The target was a PAS domain-containing protein from Streptomycetaceae: MSHSLPGTATAPDPALQGWGAAVEWDLLRDTVQWSPAAYPLLARDPGLGPLTLDQLPAQLVPQDRPVLRRMVTEALVHGRPVEGVVRVDRGPGQSPVHCAGRARRGPDGQVVSLRLVLSPR

The starting antibody Fv, numbered sequentially along each of its heavy (HC) and light (LC) chains, was: VH: QVQLVQSGAEVKKPGSSVKVSCKASGGTFNSFPVHWVRQAPGQGLEYLGYIDLRKGTINYNEKFKGRVTITADKSTSTAYMELSSLRSEDTAVYYCARTLYFLGLDLFDYWGQGTMVTVSS VL: DVVMTQSPLSLPVTLGQPASISCRSSQSLVDSWGESDLYWFQQRPGQSPRRLIYKASNRFSGVPDRFSGSGSGTDFTLKISRVEAEDVGVYYCMQSLQFPRTFGQGTKLEIK

The two are predicted to dock like this:
Amino acid sequence: MSHSLPGTATAPDPALQGWGAAVEWDLLRDTVQWSPAAYPLLARDPGLGPLTLDQLPAQLVPQDRPVLRRMVTEALVHGRPVEGVVRVDRGPGQSPVHCAGRARRGPDGQVVSLRLVLSPR
Amino acid sequence: QVQLVQSGAEVKKPGSSVKVSCKASGGTFNSFPVHWVRQAPGQGLEYLGYIDLRKGTINYNEKFKGRVTITADKSTSTAYMELSSLRSEDTAVYYCARTLYFLGLDLFDYWGQGTMVTVSS
Amino acid sequence: DVVMTQSPLSLPVTLGQPASISCRSSQSLVDSWGESDLYWFQQRPGQSPRRLIYKASNRFSGVPDRFSGSGSGTDFTLKISRVEAEDVGVYYCMQSLQFPRTFGQGTKLEIK
């Protein structure tokens, strides 16, 4: 079955969909799409639904929240790829998660979405 | 490229009202906050407030509360700022600006061309 | 409201020479992320404001590297290492930590 989602960028990288977790924030429509594998990686109960970009820092150890902001800022402001590791807070512990991705721009050059692939580190 | 096009210059009498429009073209306006700033001749910039239709929030600088009303129309991608009980010190260029806000950062990536409002007796 | 004070208000500069603009806030601009919530804008004659610097020291995309910002807390500086003719205009600092956002008075940079 084809997946036709409103406002979603086109084909995701098929090589990464079987190994990592895909997350996308559509910044124009204020919608969020997480693949099922993202929830355990981000310590989020799937029954609660995905987090917005502004909510995401709460899943990280406090020391890594600025790391997330810098990576996202580089992508949204400077057009650079996201590449880095952040630690998800597990309460008594933490787990490193590798983030890779890119902002997508529309035909007018405006930022439309941020898409990341997450994987265990 | 997204552009913010503002309504034309206006000459008003003291005690009247003015309504300035800010229309987005080439993108979506209704997904981002629209901010209003003014600049009196030979003076600096002064912040009026913003509207965020997505979150349903409107905030006014307390200096202008009771005189300023900020609204928006999603169907026409247009924001409005109305200032009532005009006085000569309200003579200024009025700007709209759009920003994407994320993780504590304002982008201020698009500005309107400005609308001169002159209040004279 | 947070008061933002710029100096100088008028800055004549010889072409090719450095320029430095000071901005002070009436209270600390350090946010919960540990960064100062201070922006710089440029307004060329007859144009709308244009973003230059975010979070005190970071250039927006497309801003020439001759522009640099520094400082934290309450004291901030914008520097232009070598002034070019296109740099003529008014420069504003703005704080975004507390509502309402407030601007400095502006510094008018001119080529003498």
């Amino acid at each position: 079955m084809s997946h036709s989602l409103p406002g979603t960028a086109t084909a995701p990288d098929p090589a990464l969909q079987g190994w990592g977790a895909a997350v996308e924030w559509d910044l124009l429509r204020d919608t969020v799409q997480w693949s099922p594998a993202a929830y355990p990686l981000l310590a989020r109960d799937p029954g609660l639904g995905p987090l917005t970009l502004d909510q995401l820092p709460a899943q990280l150890v406090p020391q890594d929240r600025p790391v997330l902001r810098r990576m996202v800022t580089e992508a949204l402001v400077h057009g650079r790829p996201v590449e880095g590791v952040v630690r998800v807070d597990r309460g008594p512990g933490q787990s490193p998660v590798h983030c890779a991705g890119r902002a997508r721009r529309g035909p007018d050059g405006q930022v439309v979405s941020l898409r990341l692939v997450l994987s265990p580190r | 490229q997204v552009q913010l096009v503002q309504s034309g210059a206006e000459v008003k009498k003291p005690g009247s009202s003015v309504k300035v429009s800010c229309k987005a073209s080439g993108g979506t306006f209704n997904s981002f906050p629209v901010h209003w700033v003014r600049q009196a001749p030979g003076q600096g910039l002064e912040y009026l407030g913003y509207i965020d239709l997505r979150k349903g929030t409107i905030n006014y600088n307390e200096k202008f509360k009771g005189r300023v009303t900020i609204t928006a129309d999603k169907s026409t991608s247009t924001a409005y700022m109305e200032l009532s009980s005009l006085r000569s010190e309200d003579t200024a260029v009025y700007y709209c600006a759009r920003t994407l806000y994320f993780l504590g950062l304002d982008l201020f990536d698009y500005w309107g061309q400005g609308t001169m409002v002159t209040v004279s007796s | 409201d947070v008061v933002m004070t710029q100096s100088p208000l008028s800055l004549p500069v010889t072409l090719g020479q450095p320029a430095s603009i000071s901005c002070r806030s009436s209270q600390s601009l350090v946010d919960s992320w540990g960064e100062s919530d201070l922006y710089w804008f440029q307004q060329r004659p007859g144009q709308s404001p244009r973003r230059l610097i975010y979070k005190a020291s970071n250039r927006f995309s497309g801003v020439p590297d001759r522009f640099s910002g520094s400082g934290s807390g309450t004291d901030f500086t914008l520097k232009i290492s070598r002034v070019e003719a296109e740099d003529v205009g008014v420069y504003y600092c703005m704080q975004s930590l507390q509502f309402p956002r407030t601007f400095g008075q502006g510094t008018k940079l001119e080529i003498k």

All the structures and binding effects described here came from computation, not measurement.

HC p.Leu103Glu/LC p.Trp33Asp, applied to the starting design, yielded a looser predicted binder. HC Leu103, in CDR-H3, had rested against target Leu53, Pro57, Arg69 and Val72, and the glutamate kept only Pro57 and Arg69. LC Trp33, in CDR-L1, had covered target Pro57, Arg65, Pro66 and Arg69, whereas the aspartate found no lasting partner. The pose also moved, and neither mutation could be blamed alone.

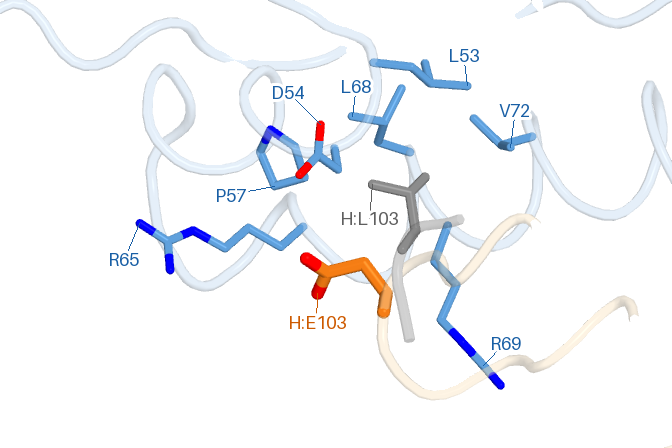
HC p.Leu103Glu is shown with the old side chain gray, the new one orange, and target residues including Pro57, Arg65 and Arg69 blue. Only one of the repeated predictions is pictured each time, with dashes for its possible hydrogen bonds; some don't hold up in repeat predictions, and the text doesn't count them.

The computed effect of HC p.Arg54His/p.Leu103Val was strongly unfavorable for binding. HC Arg54, in CDR-H2, had formed a salt bridge with target Asp30 and a hydrogen bond to the backbone of target Leu27. The variant could not be placed reliably, so I could only infer that a mostly neutral histidine, a shorter valine or both failed to hold the old contacts.

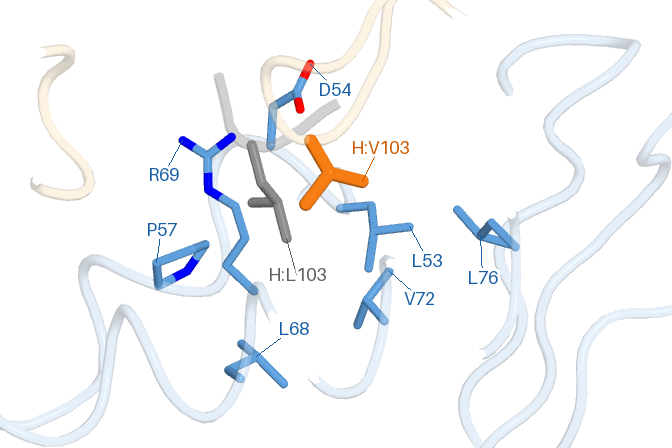
HC p.Leu103Val is shown with target Leu53, Pro57, Arg69 and Val72.

Swapping in HC p.Leu103Tyr left the Fv a much weaker predicted binder. The tyrosine stayed on target Pro57 and Arg69 but lost Leu53, Val72 and the backbone hydrogen bond to Asp54 as the Fv shifted. The ring was probably too bulky for the space leucine had occupied.

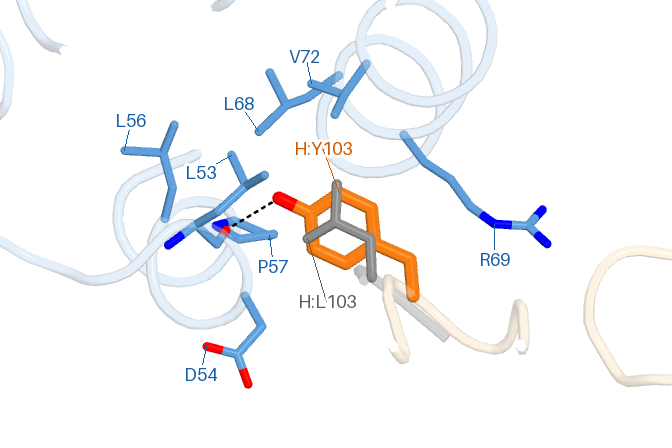
HC p.Leu103Tyr is shown with target Leu53, Asp54, Pro57 and Arg69.

The LC p.Glu35Asn variant was set against the running best, and its modelled binding was inferior. The CDR-L1 glutamate had formed a salt bridge with target Arg69, which the shorter, neutral asparagine only grazed in an altered pose. That suggested the arginine needed a countercharge, particularly with LC Lys55 nearby.

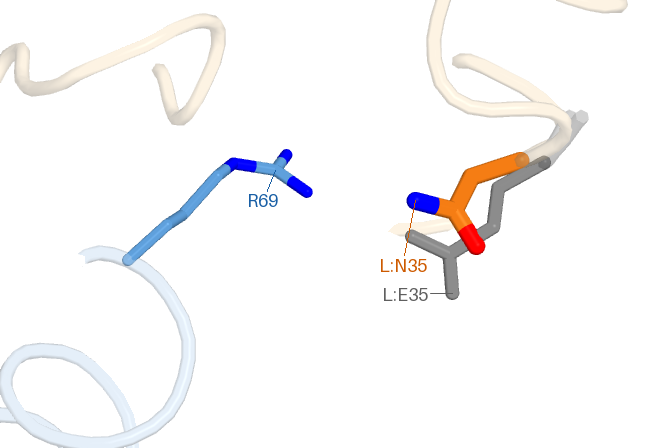
LC p.Glu35Asn is shown beside target Arg69, with the old binder superposed on the new pose.

With the running best as reference, HC p.Phe102Trp/p.Gly104Gln was computed to be worse. HC Phe102 had lain on target Val72, Thr73 and Leu76, while the larger tryptophan lay on Leu53, Asp54 and Val72. Next door, HC Leu103 lost its hold on target Asp54 and Val72, perhaps through crowding. HC residue 104 only brushed target Arg69 either way, although replacing glycine may have constrained the loop.

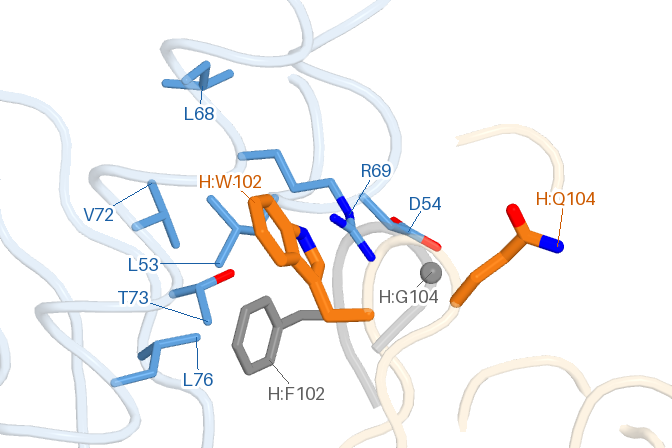
HC p.Phe102Trp/p.Gly104Gln is shown with target Leu53, Asp54, Arg69, Val72 and Leu76.

For HC p.Leu103Gly, predicted affinity was far lower than for the running best, still the starting design. No trustworthy pose emerged. Removing the side chain presumably sacrificed the packing around target Pro57 and Arg69 and made the loop floppier.

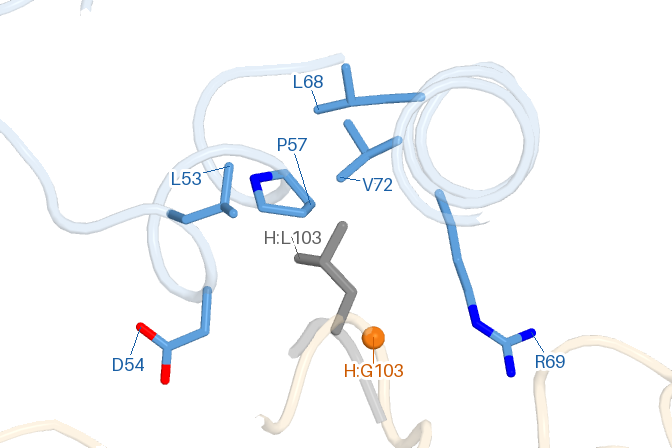
HC p.Leu103Gly is shown with target Leu53, Pro57, Arg69 and Val72.

HC p.Phe108His yielded a tighter predicted binder and became the running best. The CDR-H3 phenylalanine had made no persistent contact, but histidine settled against target Val111 and the Fv repositioned. HC Arg54 gave up packing against target Asp30 and gained a salt bridge to target Asp54, HC Ser31 hydrogen-bonded to target Asp30, and HC Val2 met target Leu28. Hydrogen bonds to target Leu27 and Gln110 were lost. The smaller ring may have allowed a better overall seating.

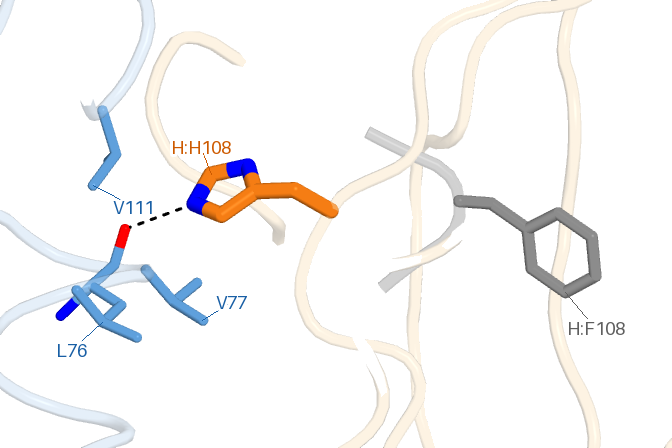
HC p.Phe108His is shown with target Leu76, Val77 and Val111, the old binder superposed on the new pose.

The modelled effect of HC p.Thr28Ser/p.Leu103Glu was favorable for binding, and both mutations were carried forward. In CDR-H1, residue 28 traded a hydrogen bond to target Asp30 for a main-chain one with target Leu28. HC Leu103 had by now come to lie against target Arg65, and glutamate made that contact a salt bridge while retaining Pro57 and Arg69. The same glutamate had earlier been part of a losing pair, so the new pose or the different accompanying mutation probably mattered.

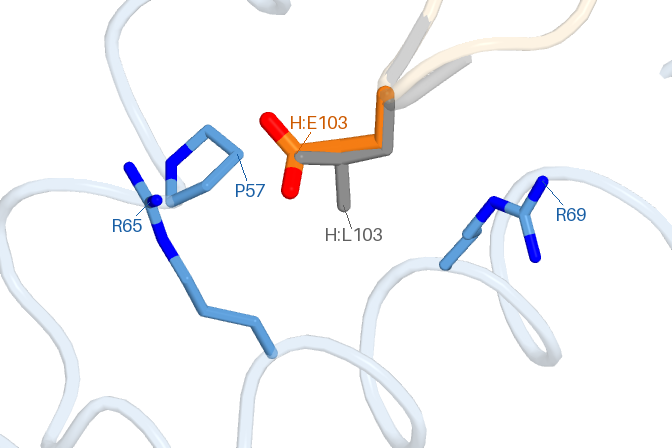
HC p.Leu103Glu is shown with target Pro57, Arg65 and Arg69.

Swapping in HC p.Leu100Ile/p.Leu107Trp weakened predicted binding. HC residue 100 lost its faint contact with target Leu27 and Leu76, while HC Trp107 touched target Val77 as leucine had. Nearby, HC His108 lost target Val111 and its hydrogen bond to the Leu76 backbone, and LC Tyr54 came off target Thr73. The large indole may have pushed these neighbors away, though it was not tested alone.

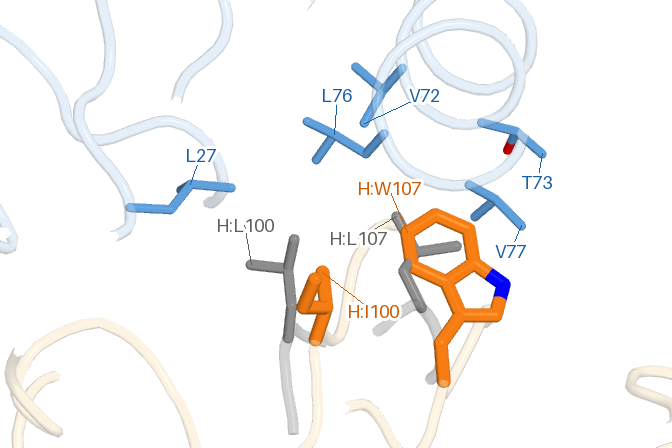
HC p.Leu100Ile/p.Leu107Trp is shown with target Leu27, Thr73, Leu76 and Val77.

Set against the running best, HC p.Leu105Ile/p.His108Val showed superior computed binding and took its place. HC Ile105 leaned on target Arg69 just as leucine had. HC Val108 gave up the histidine's hydrogen bond but stayed against target Leu76 and Val111. A compact aliphatic group plausibly suited that nonpolar patch, although either mutation could have supplied the gain.

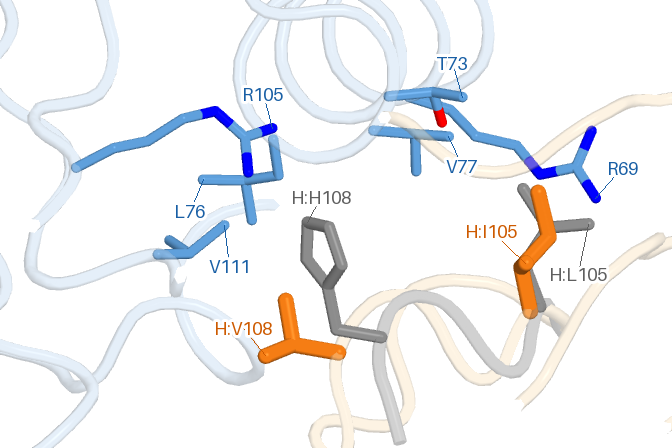
HC p.Leu105Ile/p.His108Val is shown with target Arg69, Leu76 and Val111.

Relative to that design, HC p.Gly27Glu/p.Val108Met was predicted to be worse. HC Gly27 had skimmed target Leu28 and Arg29, and glutamate only skimmed Arg29, forming no salt bridge. HC Met108 kept target Val111 but lost Leu76. The cost could have come from the longer methionine fitting poorly or from CDR-H1 losing a glycine.

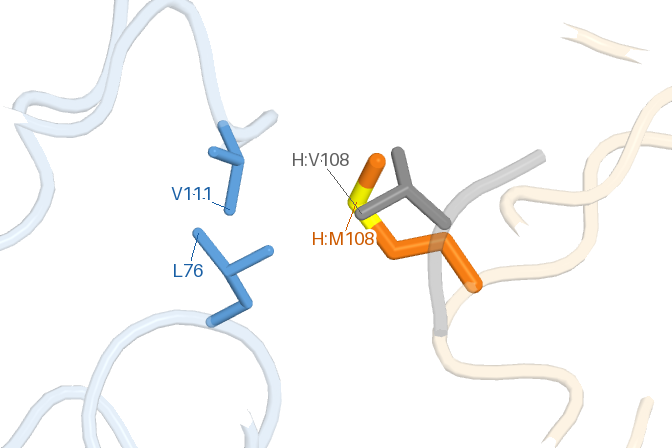
HC p.Val108Met is shown with target Leu76 and Val111.

For HC p.Glu103Asp/LC p.Glu35Asp, expected affinity was far lower than for the running best. Each mutation kept the charge and removed a methylene. LC Asp35 still paired with target Arg69, but HC Asp103 lost target Pro57 and Arg65, and exchanged its backbone hydrogen bond to Arg69 for a salt bridge. I took this to mean that reach mattered as well as charge.

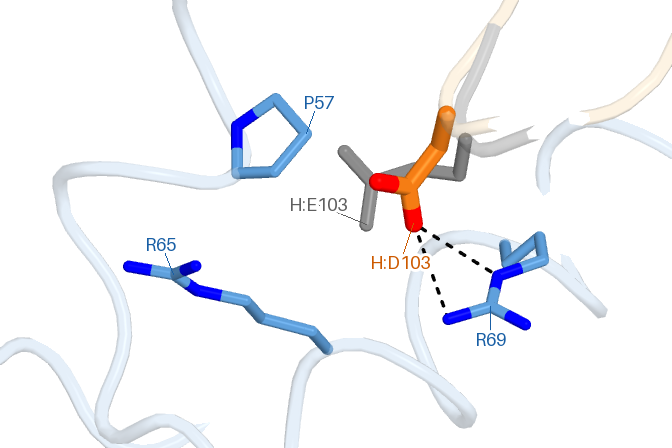
HC p.Glu103Asp is shown with target Pro57, Arg65 and Arg69.

HC p.Thr99Ile, applied to the running best, yielded a tighter modelled binder and was kept. Neither residue, at the base of CDR-H3, held any stable contact with the target, so contacts did not explain the gain. Better internal support for the loop was one possibility.

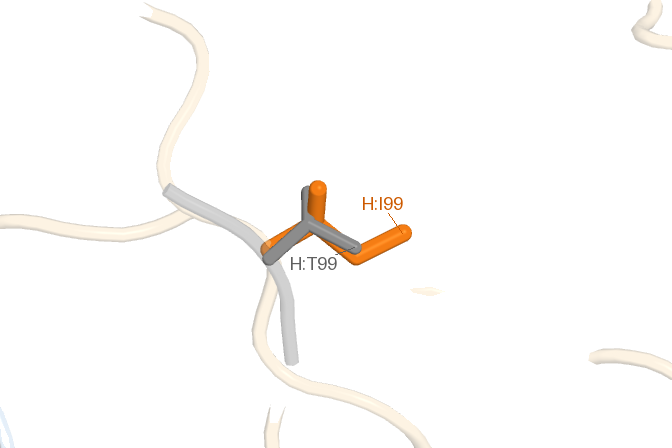
HC p.Thr99Ile is shown with no target residue near enough to draw.

The predicted effect of LC p.Trp33Asp alone was unfavorable for binding. The tryptophan had been lying across target Pro66 and Arg69, and aspartate replaced that packing with a salt bridge to Arg69. With LC Glu35 already paired to this arginine, another charge was apparently worth less than a broad aromatic face.

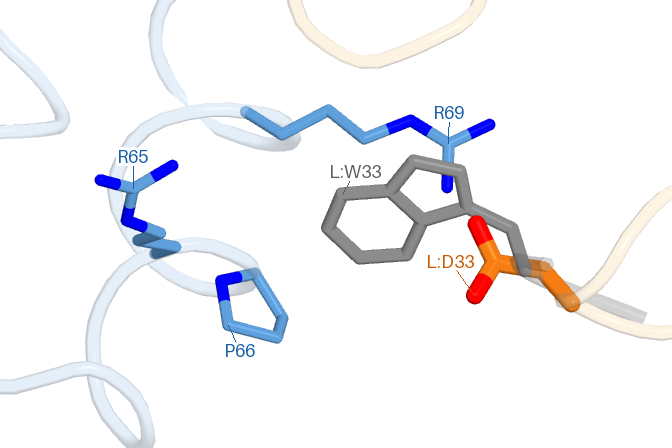
LC p.Trp33Asp is shown with target Arg65, Pro66 and Arg69.

Swapping in LC p.Ser61Trp left predicted binding about the same, and the mutation was not kept. This CDR-L2 position retained its main-chain hydrogen bond with target Val77, and the indole added packing against target His78, Arg105 and Gly109. Meanwhile HC Leu107 lost target Val72, which may have offset any benefit.

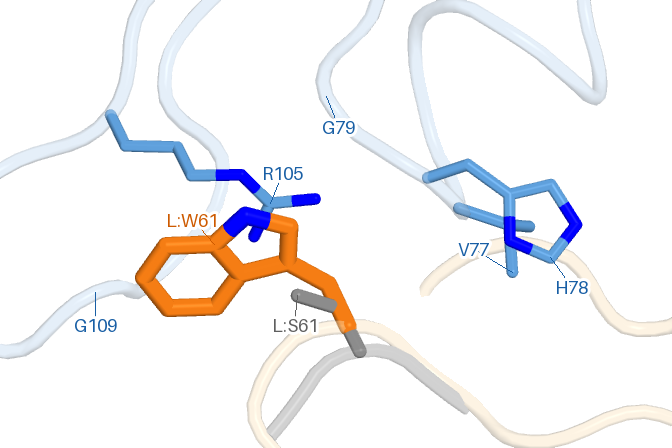
LC p.Ser61Trp is shown with target Val77, His78, Arg105 and Gly109.

When HC p.Gly27Asp was set against the running best, its computed binding was far inferior. The glycine had scarcely reached target Arg29, and the variant gave no dependable pose, so contacts offered little explanation. Together with the earlier glutamate variant, this suggested that CDR-H1 needed glycine's backbone freedom here or tolerated an acid poorly.

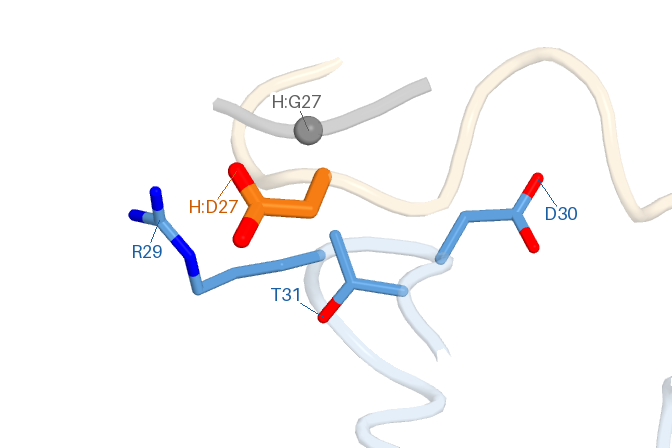
HC p.Gly27Asp is shown superposed on the earlier design's pose, with target Arg29, Asp30 and Thr31.

Against the same reference, HC p.Arg54Leu/p.Leu107Gln was predicted to be far worse. HC Arg54 had paired with target Asp54 and rested on Gln55, while HC Leu107 had covered target Val72, Thr73 and Val77. The variant could not be positioned with confidence. Removing a salt bridge and putting an amide on a largely nonpolar surface were both plausible causes.

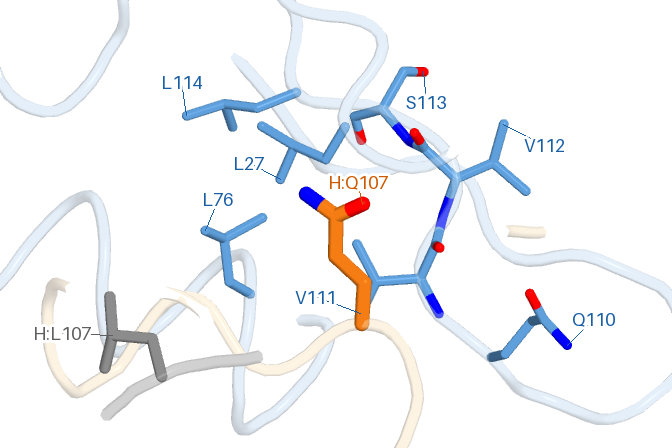
HC p.Leu107Gln is shown superposed on the earlier design's pose, with target Leu27, Leu76, Gln110 and Val111.

The best design overall carried HC p.Thr28Ser/p.Thr99Ile/p.Leu103Glu/p.Leu105Ile/p.Phe108Val with an unchanged LC, and it ranked far above the start, with a confidently predicted interface: VH: QVQLVQSGAEVKKPGSSVKVSCKASGGSFNSFPVHWVRQAPGQGLEYLGYIDLRKGTINYNEKFKGRVTITADKSTSTAYMELSSLRSEDTAVYYCARILYFEGIDLVDYWGQGTMVTVSS VL: DVVMTQSPLSLPVTLGQPASISCRSSQSLVDSWGESDLYWFQQRPGQSPRRLIYKASNRFSGVPDRFSGSGSGTDFTLKISRVEAEDVGVYYCMQSLQFPRTFGQGTKLEIK

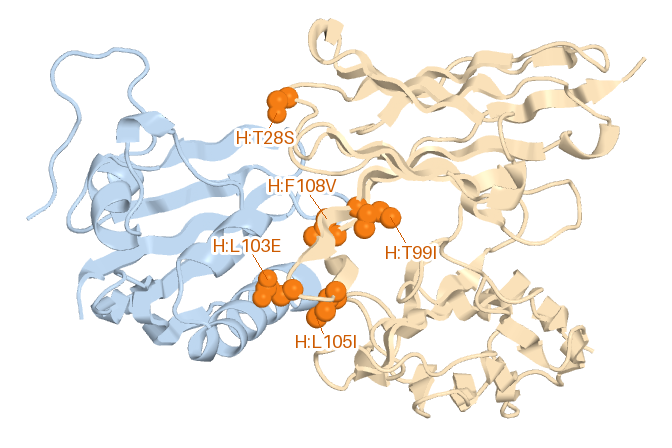
The final complex is shown with the target pale blue, the binder pale orange and the side chains that differ from the start as orange spheres.

Taken together, the predictions favored long acidic side chains at the target's basic helix, with HC Glu103 reaching target Arg65 and LC Glu35 reaching target Arg69, alongside packing from LC Trp33 and HC Ile105. On the nonpolar surface they favored moderately sized hydrophobic residues: HC Phe102 against target Leu53, Pro57, Leu68 and Val72, HC Leu107 against target Val72 and Val77, and HC Val108 against target Leu76 and Val111. Target Asp54 was met by HC Arg54, and target Asp30 by HC Ser28, Ser31 and Arg98, while HC Ile99 helped without steady contact.

The predictions disfavored glycine or tyrosine at HC 103, aspartate at HC 27 or LC 33, and asparagine at LC 35. On the less direct evidence of paired mutations, they also argued against shortening the glutamates, replacing HC Arg54, making HC 107 polar, or enlarging HC 102, 107 or 108.